# Shaping a minibinder for an SRPBCC domain-containing protein

The target is an SRPBCC domain-containing protein from Bacteroidota, possibly one domain of a longer chain. Its site combines strands near both ends of the sequence, which pair with binder strands, and a largely hydrophobic helical surface, which meets the binder's helix.

Target sequence: MKKIKYQVSINAPAAKVYDIMLGLSNKSTYEQWTAIFNPTSSYEGSWDKGSKILFVGVDDKGEKGGMVSRIVENDLNQFISIQHYGMLKGGKEITEGPEVEPWANAFENYVFED

Starting binder: QAVARLRLRLEIRDPDGELPYAPSPNFKPLSRAQRNRPTARGLRALRALAEGTPVSDNPDDVTIEED

The two are predicted to dock like this:
Amino acid sequence: MKKIKYQVSINAPAAKVYDIMLGLSNKSTYEQWTAIFNPTSSYEGSWDKGSKILFVGVDDKGEKGGMVSRIVENDLNQFISIQHYGMLKGGKEITEGPEVEPWANAFENYVFED
Amino acid sequence: QAVARLRLRLEIRDPDGELPYAPSPNFKPLSRAQRNRPTARGLRALRALAEGTPVSDNPDDVTIEED
């Protein structure tokens, strides 16, 4: 298990950062900050605790791909935990087997503090 | 206006970042350097949107700490 931590100070309230990061008021704010990863990046699903959410984009061959994920925790304006457990490939969700096993149960945790 | 601290903690099993995942890196394995640079740039873009300011290119404004 490897842990990687990033920290940035943002001259805005934590509630605003949370809203813009998730694209809750306007989904395009999510798509704008994630565009550096893939200009076509978006999400399909809900940020609610327990929900399935797909983080999707079009690869360099023009095919839709993504991460199959679930929201483990969502503490409004303070914390969100995303568990990645599968990938979207060839129109299918792959959640088991050697293709996903090395990285299955990866967590992406964000803490927002005033 | 308050200043927020945003901390991202990735917990991954691949020690050198040869994952099909990093914060949305087109779903293919990336080296550690290839993952960390785009992640930091994404966080800077998020900051710029939240602040209403231009994207900074200051290399020291995102702290990165690895196990």

Each candidate makes one swap in the binder and is compared with the working design, the best so far. All structures and binding effects here are calculated, and only experiments could confirm them.

## The helix and the long loop

What happens with glutamate in place of Leu49? The prediction stays about level. Leucine rests against target Ile20, Gln32 and Trp33, while glutamate keeps only the first two, suggesting that this helix position can do without the tryptophan contact.

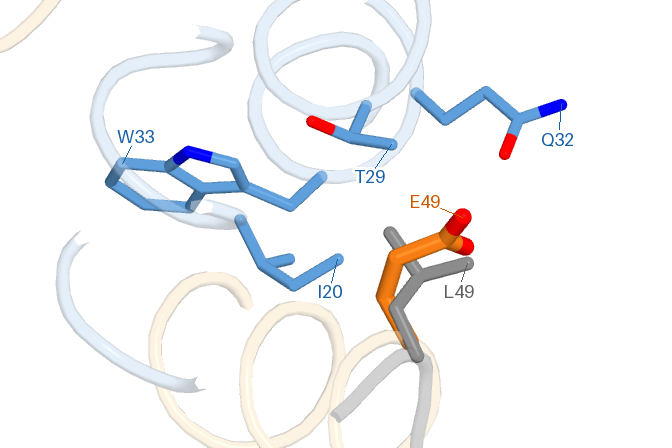
Glutamate (orange) in place of Leu49 (gray), with target Ile20, Gln32 and Trp33 in blue. In every panel, a dashed line is a polar contact in that particular model; the discussion ignores those that don't recur across predictions.

How about isoleucine in place of Leu49? This too is predicted to be tolerated. The similarly hydrophobic side chain keeps all three neighbors, although binder Phe27 loses touch with target Met67.

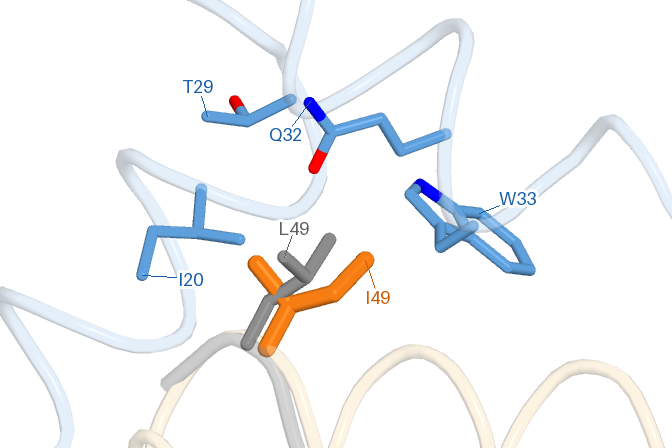
Isoleucine in place of Leu49, with target Ile20, Gln32 and Trp33.

What does tyrosine in place of Ser24 do? It comes out neither ahead nor behind. The loop serine only grazes target Tyr30, Phe37 and Phe55, whereas tyrosine settles against Phe37. The binder also shifts, and its Leu6 takes over from Ala4 in hydrogen bonding to target Ile10.

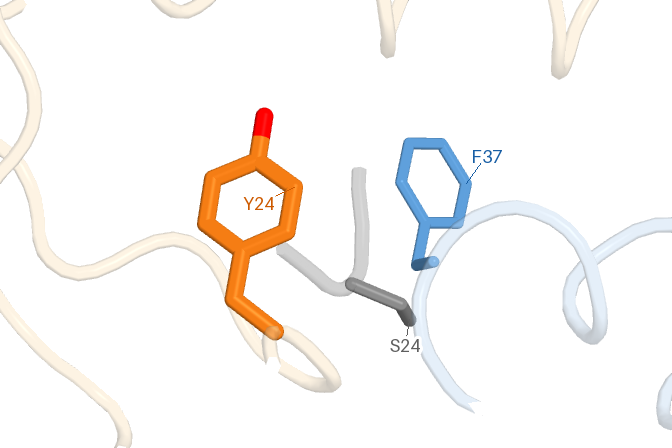
Tyrosine in place of Ser24, with target Phe37 and the old binder overlaid on the new pose.

Does histidine in place of Tyr21 matter? Hardly, in the prediction. Neither ring holds a steady target contact in this comparison, and the binder's first strand again trades contacts from Ala4 to Leu6.

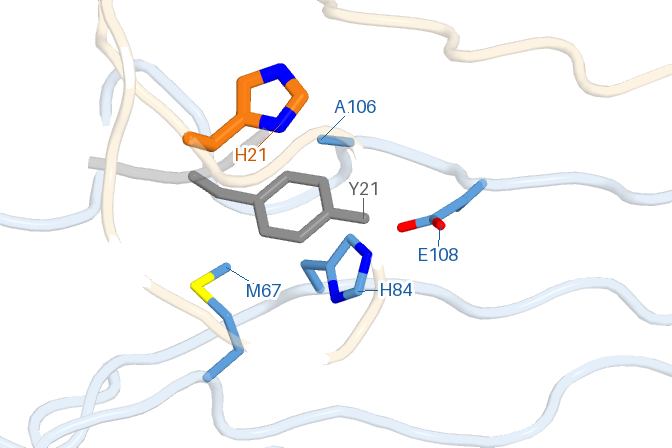
Histidine in place of Tyr21, with target Met67, His84, Ala106 and Glu108.

## The first strand and the loop beyond it

How does tyrosine in place of Leu8 fare? It is predicted to be tolerated. Tyrosine preserves leucine's contacts with target Tyr6 and Tyr110 and adds a hydrogen bond to Glu108. However, binder Leu10 leaves target Tyr6 and Glu108 for Ile4, so gains and losses may cancel.

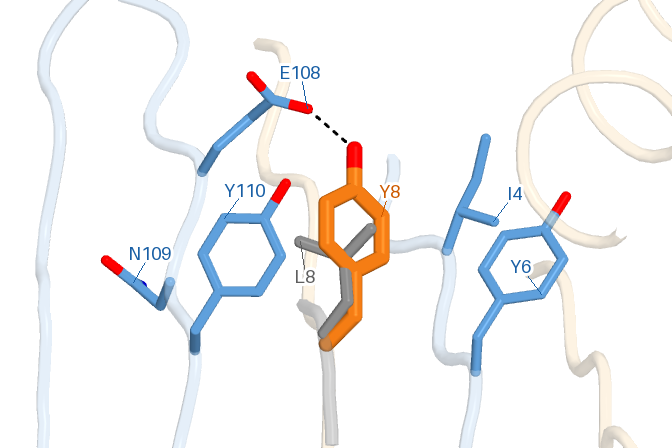
Tyrosine in place of Leu8, with target Tyr6, Glu108 and Tyr110.

And alanine in place of Ser24? The candidate roughly ties with the working design. Alanine's methyl group meets target Met67, where serine makes only glancing contacts. Since neither alanine nor tyrosine moves the prediction, size seems to matter little here.

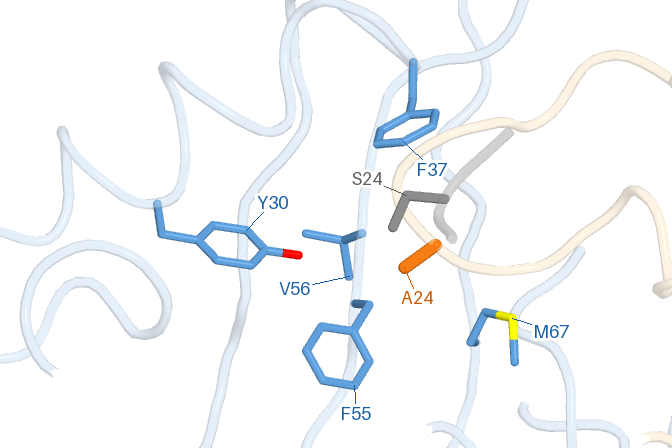
Alanine in place of Ser24, with target Tyr30, Phe37, Phe55 and Met67.

What follows from methionine in place of Ala4? Predicted binding is about the same. Alanine lies against target Ala14 and makes backbone hydrogen bonds to Ile10 and Ala12. Methionine gives these up to touch target Asp114, and nearby strand contacts are lost too. The contacts do not explain why this costs so little.

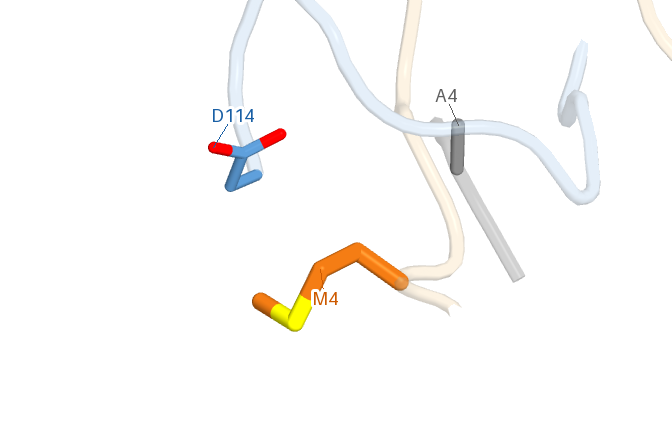
Methionine in place of Ala4, with target Asp114 and the old binder overlaid on the new pose.

What is the effect of phenylalanine in place of Glu11? The swap is computed to be neutral. It retains the contact with target Lys3 and the backbone bond to Phe107, while its added packing against Met1 and Phe107 brings no clear benefit.

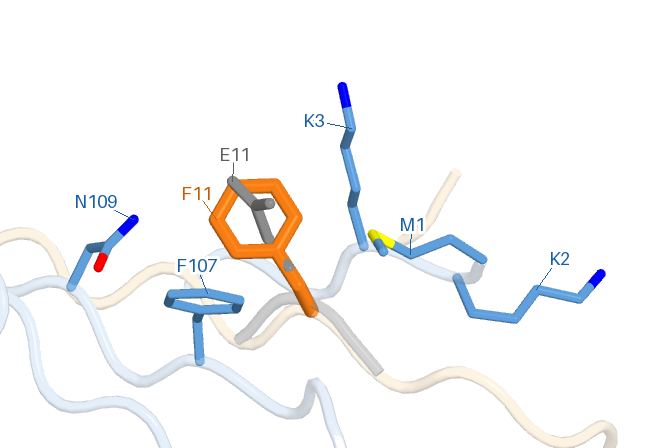
Phenylalanine in place of Glu11, with target Met1, Lys3 and Phe107.

Where does histidine in place of Phe27 land? About even with the working design. Phenylalanine covers target Gly57, Gly65, Gly66 and Met67, but the more polar histidine merely brushes Asp59. The pose shifts, and new contacts from binder Leu6 to target Ile10, Ala14 and Val17 may compensate.

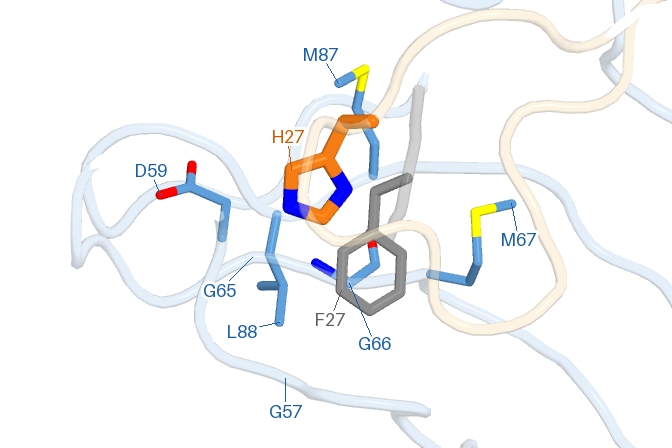
Histidine in place of Phe27, with target Gly57, Asp59, Gly65, Gly66 and Met67.

What about glutamate in place of Arg7? It comes out ahead in the prediction and becomes the working design. Arginine touches target Gln7 and forms a salt bridge with Glu113. Glutamate bridges to target Lys5 instead and keeps the backbone bond to Val111, which binder Arg9 now also touches. A negative charge plausibly fits better near target Lys5, on a binder strand that already carries Arg5 and Arg9.

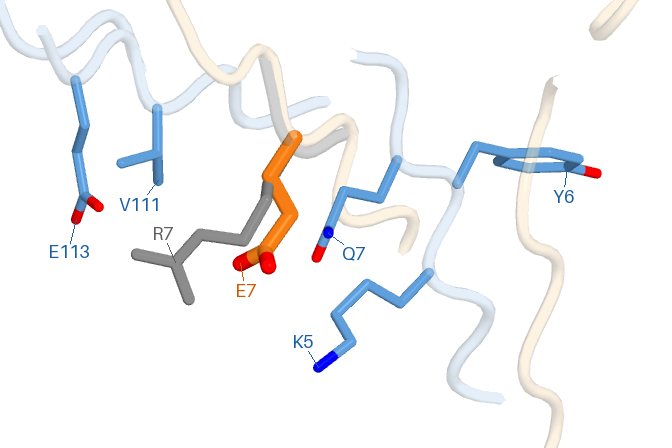
Glutamate in place of Arg7, with target Lys5, Gln7, Val111 and Glu113.

With Glu7 carried forward, how does isoleucine in place of Pro23 do? It is predicted to be tolerated. In the working design, proline sits against target Phe55 and Val56. Isoleucine meets Phe37 and Glu108 instead, apparently an even exchange.

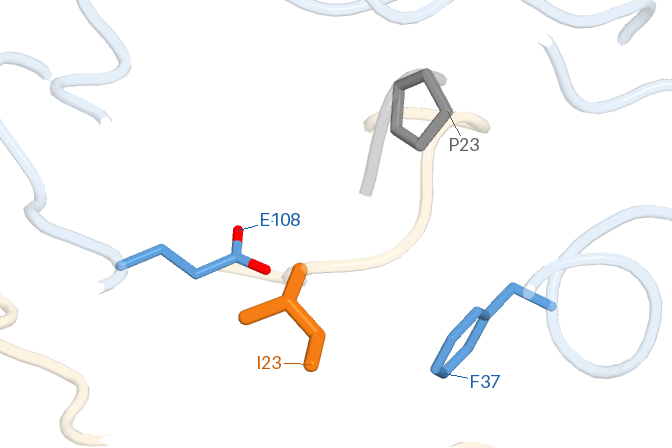
Isoleucine in place of Pro23, with target Phe37 and Glu108 and the old binder overlaid on the new pose.

Does phenylalanine in place of Ile12 change anything? The prediction holds steady. Both residues pair with the backbone of target Lys2 and lie against Lys2 and Ile4. The larger ring also reaches Ala106, to no evident advantage.

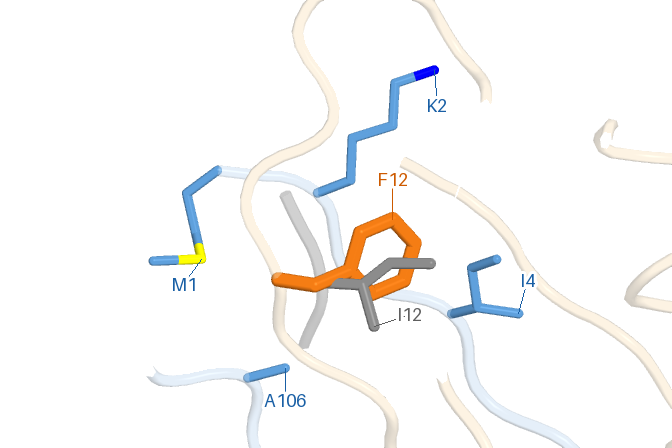
Phenylalanine in place of Ile12, with target Lys2, Ile4 and Ala106.

What comes of isoleucine in place of Leu19? Predicted binding is essentially unchanged. Either isomer offers a hydrophobic surface to target Trp103, so branching seems unimportant here, even though binder Pro23 picks up a contact with target Phe37.

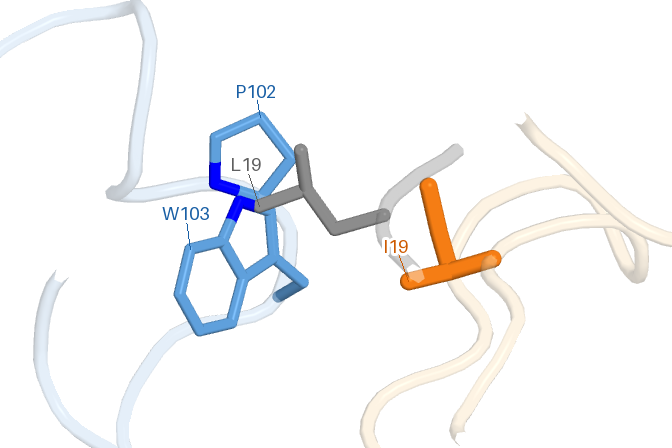
Isoleucine in place of Leu19, with target Pro102 and Trp103 and the old binder overlaid on the new pose.

## The two strands and the helix

How does glutamine in place of Glu65 compare? It comes out about level. On the binder's second strand, the neutral amide keeps the backbone bond to target Lys5 but loses the salt bridge and packing. Binder Glu7 also stops packing against that lysine. The charge at position 65 appears dispensable.

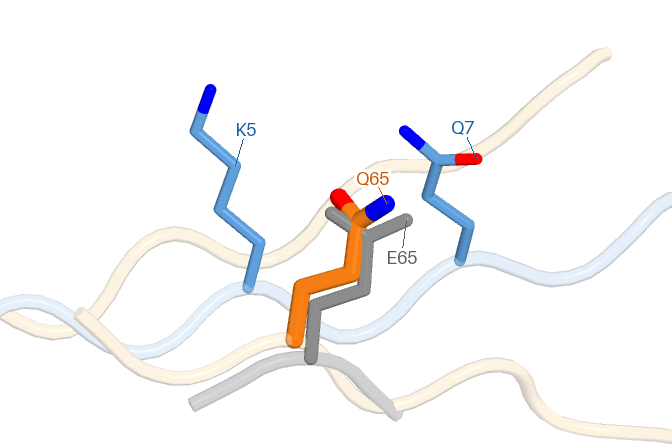
Glutamine in place of Glu65, with target Lys5 and Gln7.

What happens with tryptophan in place of Ala4? The swap is predicted to be damaging and is not kept. Tryptophan leans on target Ala12 and Pro13 but loses alanine's backbone bonds to Ile10 and Ala12. Binder Ala2 and Val3 lose contacts too, although Leu6 gains some. Methionine sheds the same bonds without penalty, so the rigid bulk of the indole may be the problem.

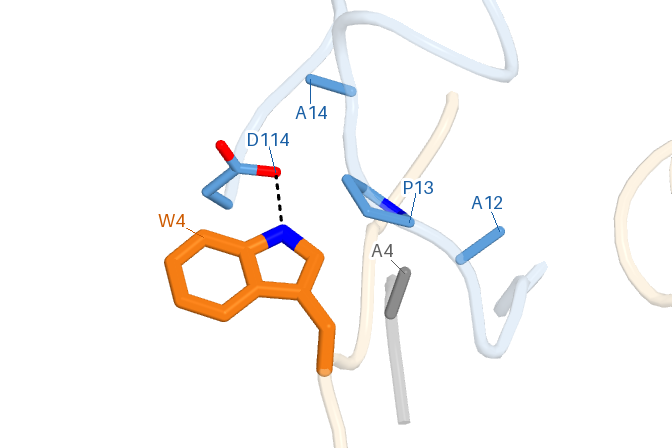
Tryptophan in place of Ala4, with target Ala12, Pro13 and Ala14 and the old binder overlaid on the new pose.

How does isoleucine in place of Pro38 fare? It is predicted to be advantageous and joins the working design. Both residues rest on target Phe37, and binder Leu49 loses its contact with target Trp33, so the contacts alone do not explain the gain. Isoleucine may fit the aromatic ring better, or steady the helix by supplying the backbone NH that proline lacks.

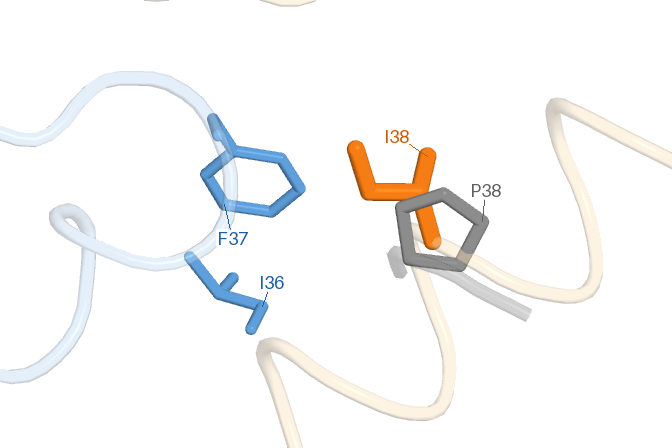
Isoleucine in place of Pro38, with target Ile36 and Phe37.

## The whole interface

The best design carries glutamate in place of Arg7 and isoleucine in place of Pro38. It comes out far ahead of the start in the prediction, with a confidently modelled interface.

Final binder: QAVARLELRLEIRDPDGELPYAPSPNFKPLSRAQRNRITARGLRALRALAEGTPVSDNPDDVTIEED

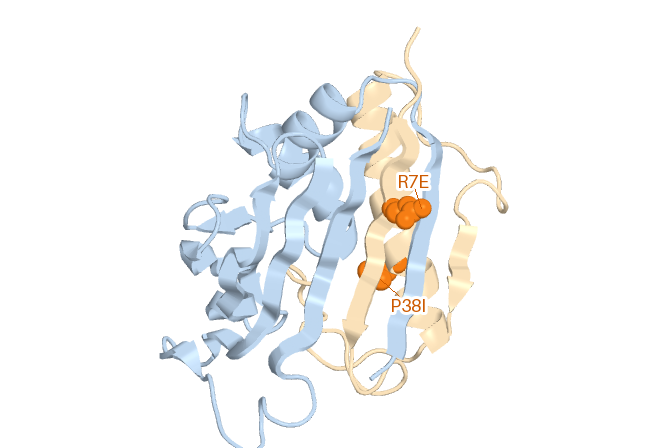
The final complex, with the target pale blue, the binder pale orange and the swapped side chains as orange spheres.

What does this target want from a binder? The predictions favor a strand, binder positions 4 to 12, whose backbone pairs with both ends of the target. Its hydrophobic Leu6 and Leu8 cover target Tyr6, Val8, Ile10, Tyr110 and Phe112. Position 7 does better with glutamate than arginine, probably because of target Lys5, although in the final model only binder Glu65 forms a salt bridge with that lysine.

On the helix, the predictions favor isoleucine over proline at position 38, against target Phe37. Binder Ala45 and Leu46, neither of them varied, supply nonpolar contact with target Trp33. Binder position 49 and the tested loop positions accept swaps without gain, and extra aromatic contact at 8, 11 or 12 earns nothing clear. Position 4 accepts small alanine or flexible methionine, but bulky tryptophan there is best avoided.